Nanobody variants against a PadR-family transcription regulator

The target was a bacterial protein containing the N-terminal domain typical of PadR transcription regulators. Its site was mostly helical, with alanines and larger nonpolar residues set among charged ones, next to a loop at the start of the chain.

Target sequence: MRNVSAADLEGVLPLSRSLLHLLLALQEGARHGYAVKKRVEALSNGVVKMGPGTLYTTIQRAEDQGLVRESHERPPEEQDQAQRRYYELTDLGRAALAAEVDRLDVFVASARAALGGATA

Starting binder, a 119-residue nanobody: EVQLVESGGGLVQAGGSLRLSCAASGFTFDSSLEGWYRQAPGKQRVVVASIVSEVNTLYPDSVKGRFTISRDNAKNTVYLQMNSLKPEDTAVYYCAKYIVYRGTADRHWGQGTQVTVSS

A model of the two together, with the target as the first chain:
């Protein structure tokens, strides 16, 4: 397994909102598609909801970009779901999620300054 | 095994410049995501520079145009050039590298270097 190159990482950034939510939902471990949908809803307190078509289109885009792959690993609470397809982050997916969070971090720092926040 | 060590901090007059370095020691990886953060007394640690690739850098407005992040991959070292320093830039400065290895991923932090800007 190779380290993530800067060129590979730059080629997948920035993440769309759908990709960001998908990768966040998989950060904790492999999930099948319906569990991803529920996790995305939970992460946004119900504000972001993915319909079935959007969910699987987003998964396909993530697979095509090398951010996500099919996994044989199961969360302990879902061990009886052996027939479902589970997805996990690749190394590139983990790096892309981290890079997008950093980009948002920089944006938030500027936004706080603009809103009269705590900057000097 | 990765250890990050910041250097180059110190006391400087307002308007002055400092160049911070962050060297990785021990076993090293090619890193694609690196950044500089600062923490002033009583405040949260906040980002001041991020580098995704050698040509893709990001800065918050408070330091944009004054601070420049750069990287020397041959030396496994990331730099922060700080120009036109102001008293409000006084803080402990930390470098961070995000390392992905064998399916694991974690952000590693240095110990920090003090920068003090006097008026």

Residues were numbered sequentially along each chain, not by an antibody scheme. All structures and outcomes described here were computed, and none was measured in an experiment. Each mutant was made from the best design so far and compared with it.

1. For the V52M/N56K mutant, predicted binding strength stayed about the same. In the binder's CDR2 loop, V52 had rested against target L9, and the longer methionine also reached E10 and L13. K56, like the asparagine before it, only grazed target E10. Binder G103 gained a backbone hydrogen bond to target R94, while binder S32 lost its bond to target A6 and binder Y98 left target A95. These gains and losses may have cancelled, and the starting design was kept.

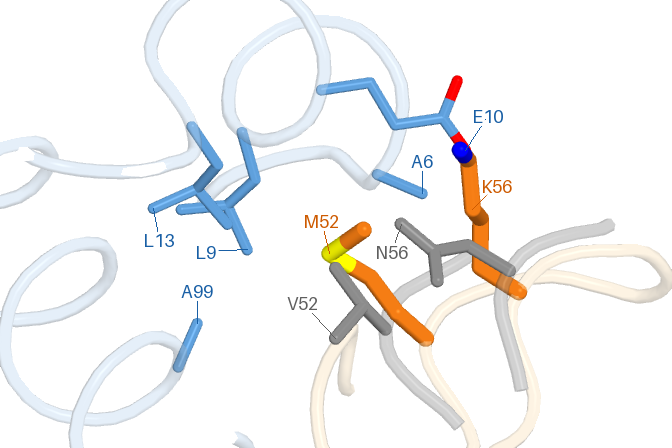
V52M and N56K near target L9, E10 and L13, with old side chains gray, new ones orange and target residues blue. Here and below, any dashes link polar atoms that lie close in one sampled model; the text counts only contacts that most of the models share.

2. Following S32N, L33D and S50Y, predicted binding was greatly impaired, and the binder could not be placed reliably. S32 had hydrogen-bonded to the backbone of target V4 and A6, L33 had covered target A98 and A99, and S50 had brushed target D102. Burying a charged aspartate against alanines was a plausible cost, though not an isolated one.

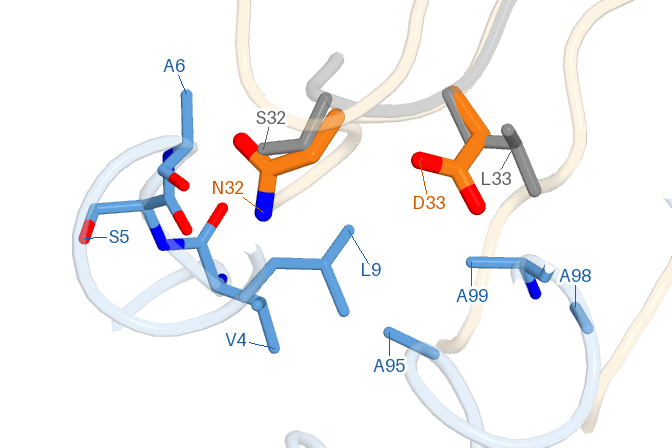
L33D and S32N, overlaid on the earlier pose, near target V4, A6, A98 and A99.

3. When F29T, A105Q and R107W were introduced, binding was predicted to weaken sharply, with no dependable arrangement of the complex. In CDR3, R107 had formed a salt bridge with target D102, which tryptophan could not reproduce. A105 had lain against target R94, whereas F29 in CDR1 had scarcely met target N3.

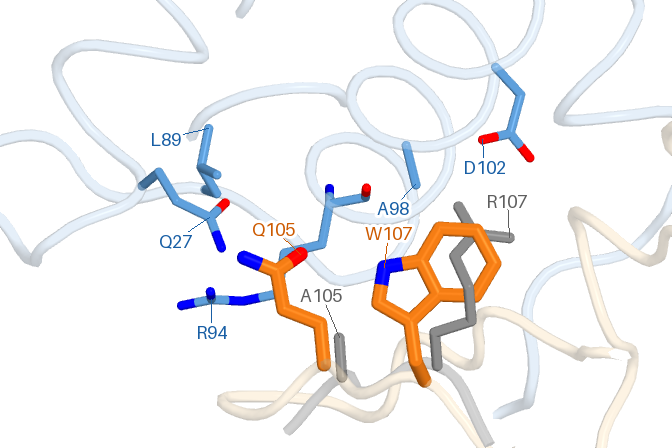
R107W and A105Q, placed on the earlier pose, near target R94, A98 and D102.

4. Once F29H and L58T were introduced, the nanobody became a much weaker predicted binder, of uncertain position. L58 in CDR2 had leaned on target R103, and a shorter, more polar threonine may have covered that arginine's hydrocarbon stem poorly. F29's faint contact with target N3 said little about the histidine's role.

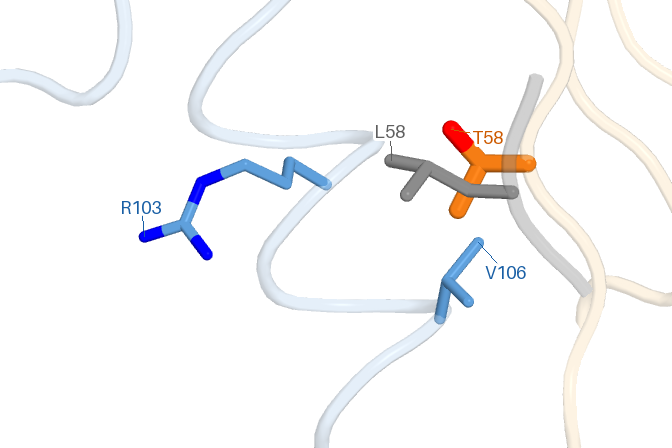
L58T beside target R103 and V106.

5. G103D and R107N made predicted binding far weaker and left the complex poorly defined. Neutral asparagine could not keep the salt bridge to target D102. G103 had only skimmed target M1, but replacing a flexible glycine might also have altered the shape of CDR3.

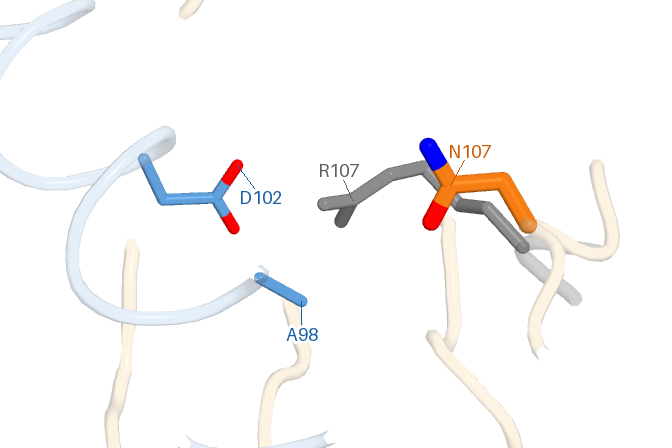
R107N, superimposed on the earlier pose, near target A98 and D102.

6. For the F29Q/L58M/R107Y mutant, computed binding strength fell steeply, and no trustworthy placement emerged. Methionine preserved the nonpolar character of the residue that had faced target R103, but tyrosine removed the charge paired with target D102. As in mutant 3, that loss could not be separated from the replacement of binder F29.

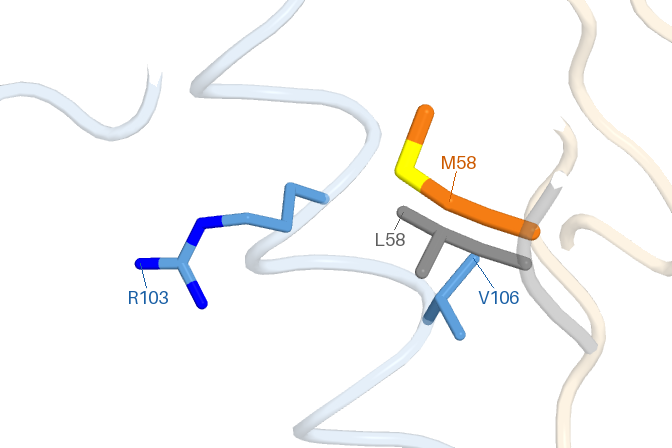
L58M next to target R103 and V106.

7. Following L33D, S50W and V100L, the modelled complex showed severely impaired binding and no settled geometry. As in mutant 2, a charge replaced the leucine over target A98 and A99, and a large ring replaced the serine near target D102. V100 in CDR3 had sat against target D91 and A95, where leucine may have added crowding.

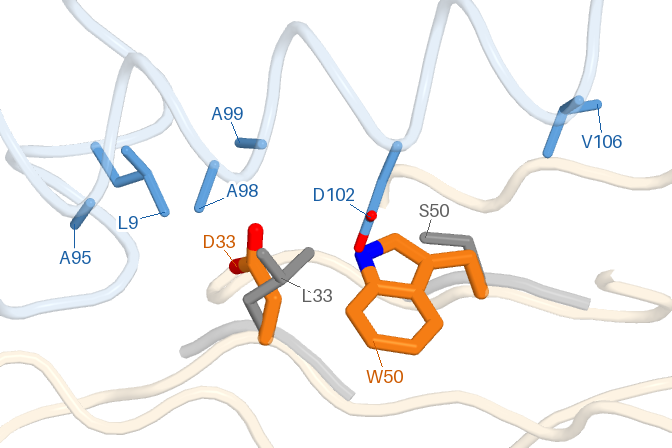
L33D and S50W, overlaid on the earlier pose, near target A98, A99 and D102.

8. With Y59L, R102W and G103N introduced, binding was expected to weaken greatly, and the binder's orientation became uncertain. Y59 had made only glancing contact with target V106, as had binder R102 and G103 with target M1. Such marginal contacts did not explain the result.

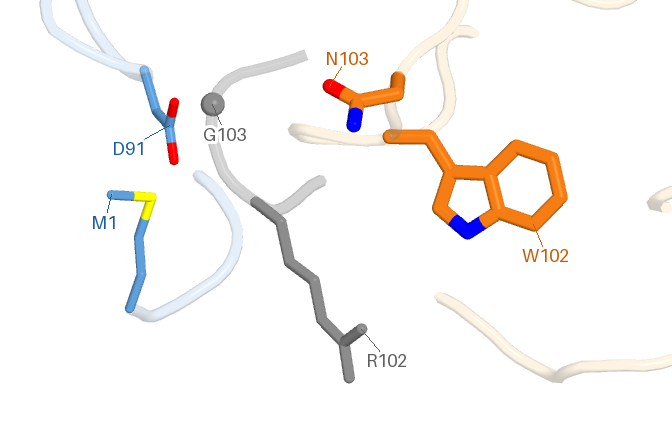
R102W and G103N, placed on the earlier pose, near target M1 and D91.

9. Once S50I and R107E were introduced, the design became a far weaker binder in the prediction, lacking a reliable fit. Glutamate reversed the charge opposite target D102, probably turning attraction into repulsion. Isoleucine also brought nonpolar bulk to a position bordering that same aspartate.

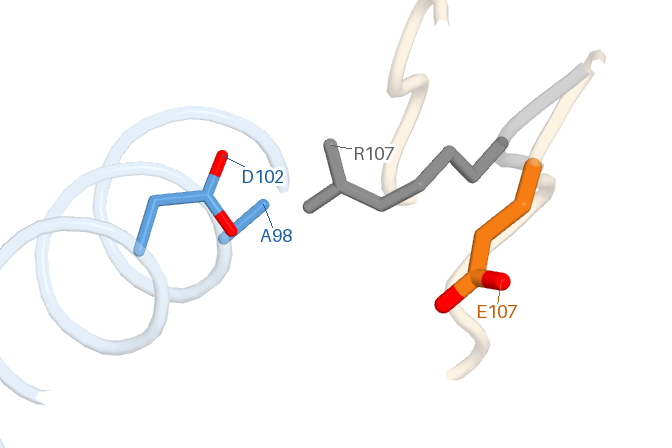
R107E, superimposed on the earlier pose, near target A98 and D102.

10. S32G, Y59W and V100Y made computed binding much weaker, with no convincing bound structure. Glycine removed the hydroxyl of a serine that had bonded to the backbone of target V4 and A6. Tyrosine may have been too large for the space beside target D91 and A95, while Y59 had hardly engaged the target.

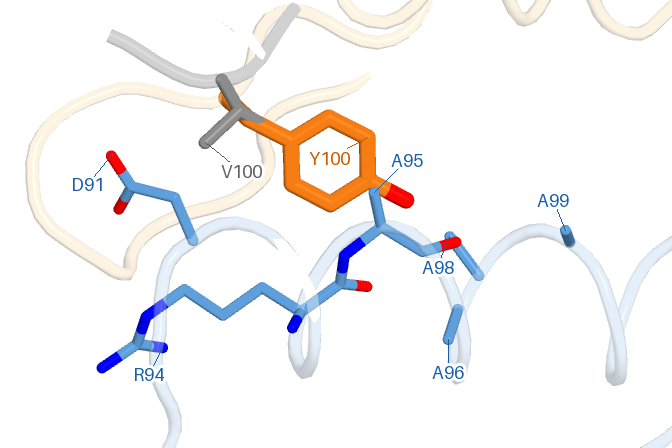
V100Y, overlaid on the earlier pose, near target D91, R94 and A95.

11. For the S53K/V100R mutant, predicted binding strength dropped heavily, leaving the placement in doubt. S53 in CDR2 had hydrogen-bonded to target E10, and V100 had contacted target D91 and A95. Both new positive charges had acidic partners nearby, but their long side chains may not have fitted. The starting design remained the best so far.

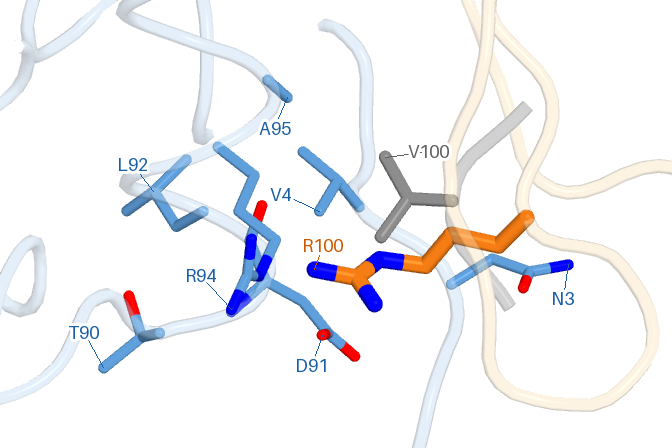
V100R, placed on the earlier pose, near target D91, R94 and A95.

12. Following L33V, V52I and A105L, the complex showed greatly improved predicted binding, and the binder shifted on the target. V33 kept target A98 and A99 and added D102, I52 met target A99 instead of L9, and L105 spread across target R94, L97 and A98. Binder N56 and Y98 gained hydrogen bonds to target E10 and D102, respectively. Binder S32 lost its bonds to the target backbone, and Y98 left target A95. The branched nonpolar side chains probably suited the alanine-rich helix, although no single change could be credited. All three were carried forward.

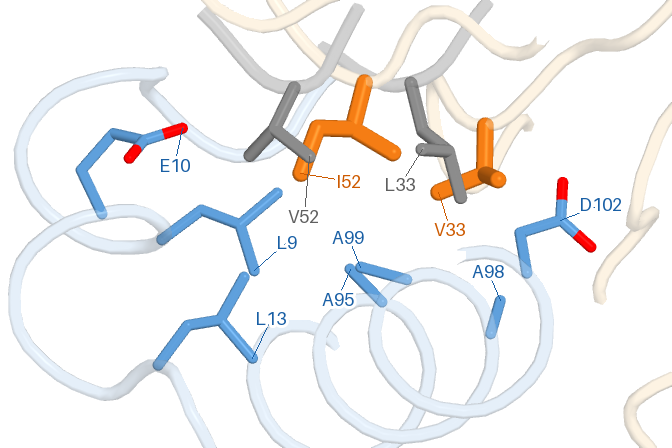
L33V and V52I near target L9, A98, A99 and D102.

13. When F29D and V100E were added to this new best design, binding was predicted to weaken drastically, and no clear binding mode remained. After the shift, F29 had lain just within reach of target D91, and V100 against target R94. Two acidic side chains may have been repelled by D91 or been costly to bury, despite the nearby arginine.

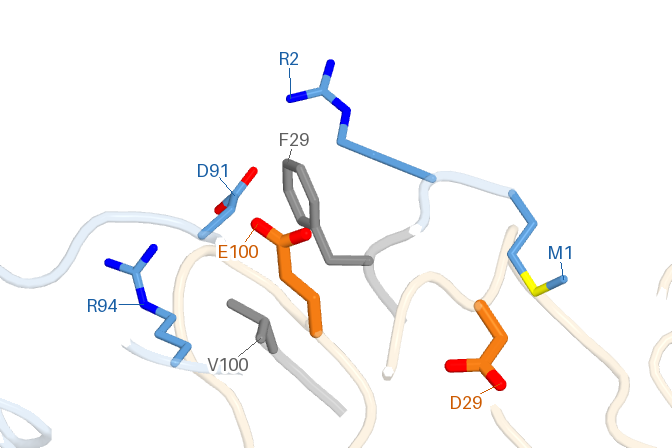
F29D and V100E, superimposed on the earlier pose, near target R2, D91 and R94.

14. Once E34S and Y98W were introduced, the nanobody became a tighter predicted binder. W98 in CDR3 retained tyrosine's contact with target A98 and its hydrogen bond to D102, and the larger ring also reached V101. Binder position 34 stayed at the fringe of target D102, but removing its negative charge may have eased repulsion. In CDR1, T28 and D30 gained backbone-to-backbone hydrogen bonds with target R2, and F29 settled against target V4. Binder Y37 lost a hydrogen bond to target D102, and binder L105 left target L97. Both changes were kept, their separate effects unresolved.

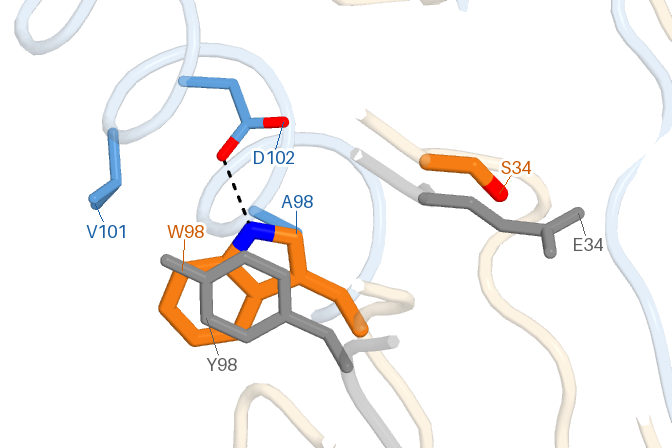
Y98W and E34S near target A98, V101 and D102.

15. T28R and N56V made predicted binding weaker. V56 still touched target E10 but lacked asparagine's hydrogen bond. R28 held no consistent contact where threonine had paired with the backbone of target R2. Binder F27 lost target M1 and F29 lost target R2 and D91, although binder L105 gained contact with target A98. Loosening of either CDR1 or CDR2 could have been responsible, and neither change was kept.

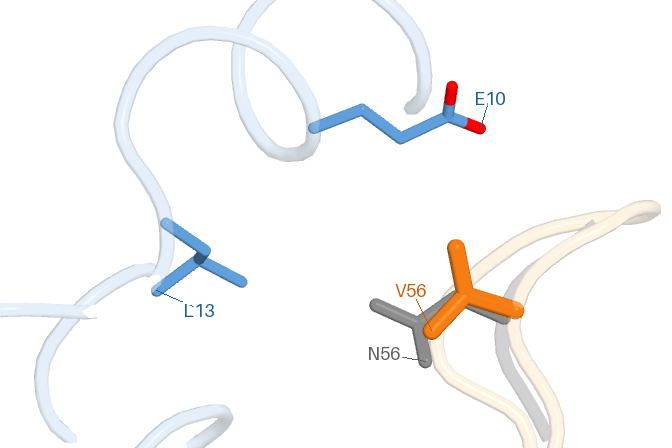
N56V beside target E10 and L13.

16. For the D30N/W98V mutant, modelled binding strength shrank greatly, and the binder moved. V98 kept target A98 but neither reached V101 nor hydrogen-bonded to D102. N30 traded contacts with target M1 and R2 for a backbone hydrogen bond to N3, while binder F27, T28 and F29 released target M1, R2 and V4, respectively. New contacts from binder P60, D61 and V100 to target A109, S110 and D91 apparently did not compensate. These changes were discarded.

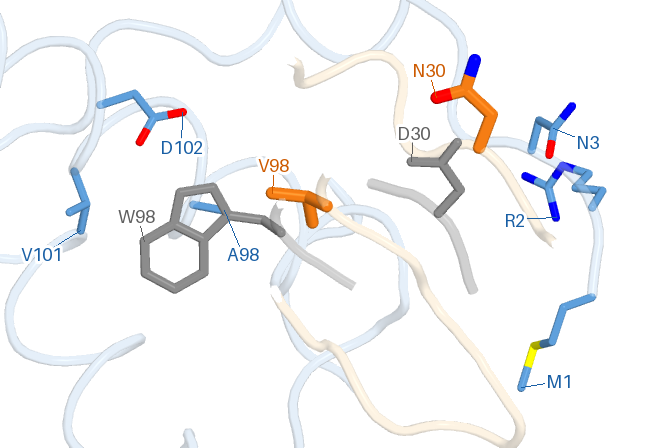
W98V and D30N near target M1, R2, N3, A98, V101 and D102.

The best design overall was mutant 14, carrying L33V, E34S, V52I, Y98W and A105L. It was predicted to bind far better than the starting design, and its interface was modelled with confidence.

Final sequence: EVQLVESGGGLVQAGGSLRLSCAASGFTFDSSVSGWYRQAPGKQRVVVASIISEVNTLYPDSVKGRFTISRDNAKNTVYLQMNSLKPEDTAVYYCAKWIVYRGTLDRHWGQGTQVTVSS

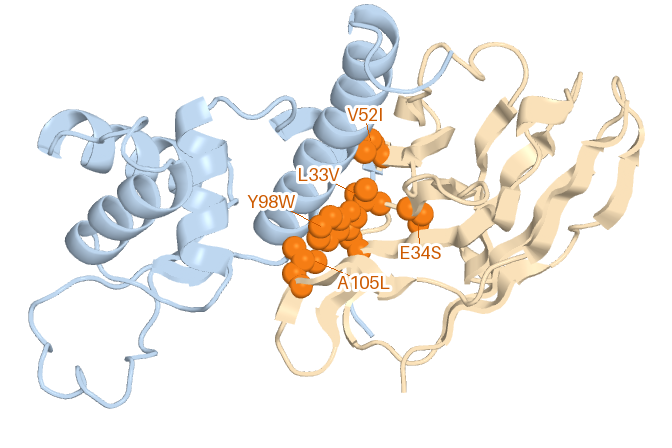
The final complex, with the target pale blue, the binder pale orange and side chains differing from the start as orange spheres.

The predictions favored nonpolar side chains fitted along the target's alanine-rich helix: binder V33 on target A98 and A99, I52 on A99 and neighboring L9, W98 on A98 and V101, and L105 on R94. Binder V47 and L58 extended this cover to target V106.

They also favored polar partners for the target's acids. Binder R107 formed salt bridges with target D102 and D105, while binder S50 and W98 hydrogen-bonded to D102 and Y37 to D105. Binder S53 and N56 did the same for target E10. CDR1 residues 27 to 30 held the target's N-terminal loop through aromatic contacts and backbone pairing.

Disfavored mutants lost the positive charge at binder position 107, the aromatic ring at 29 or 98, or the hydrogen-bonding group at 56, or else carried aspartate at 33 or larger side chains at 50, 53 or 100. Because every mutant combined several changes, these preferences remained inferences about the individual positions.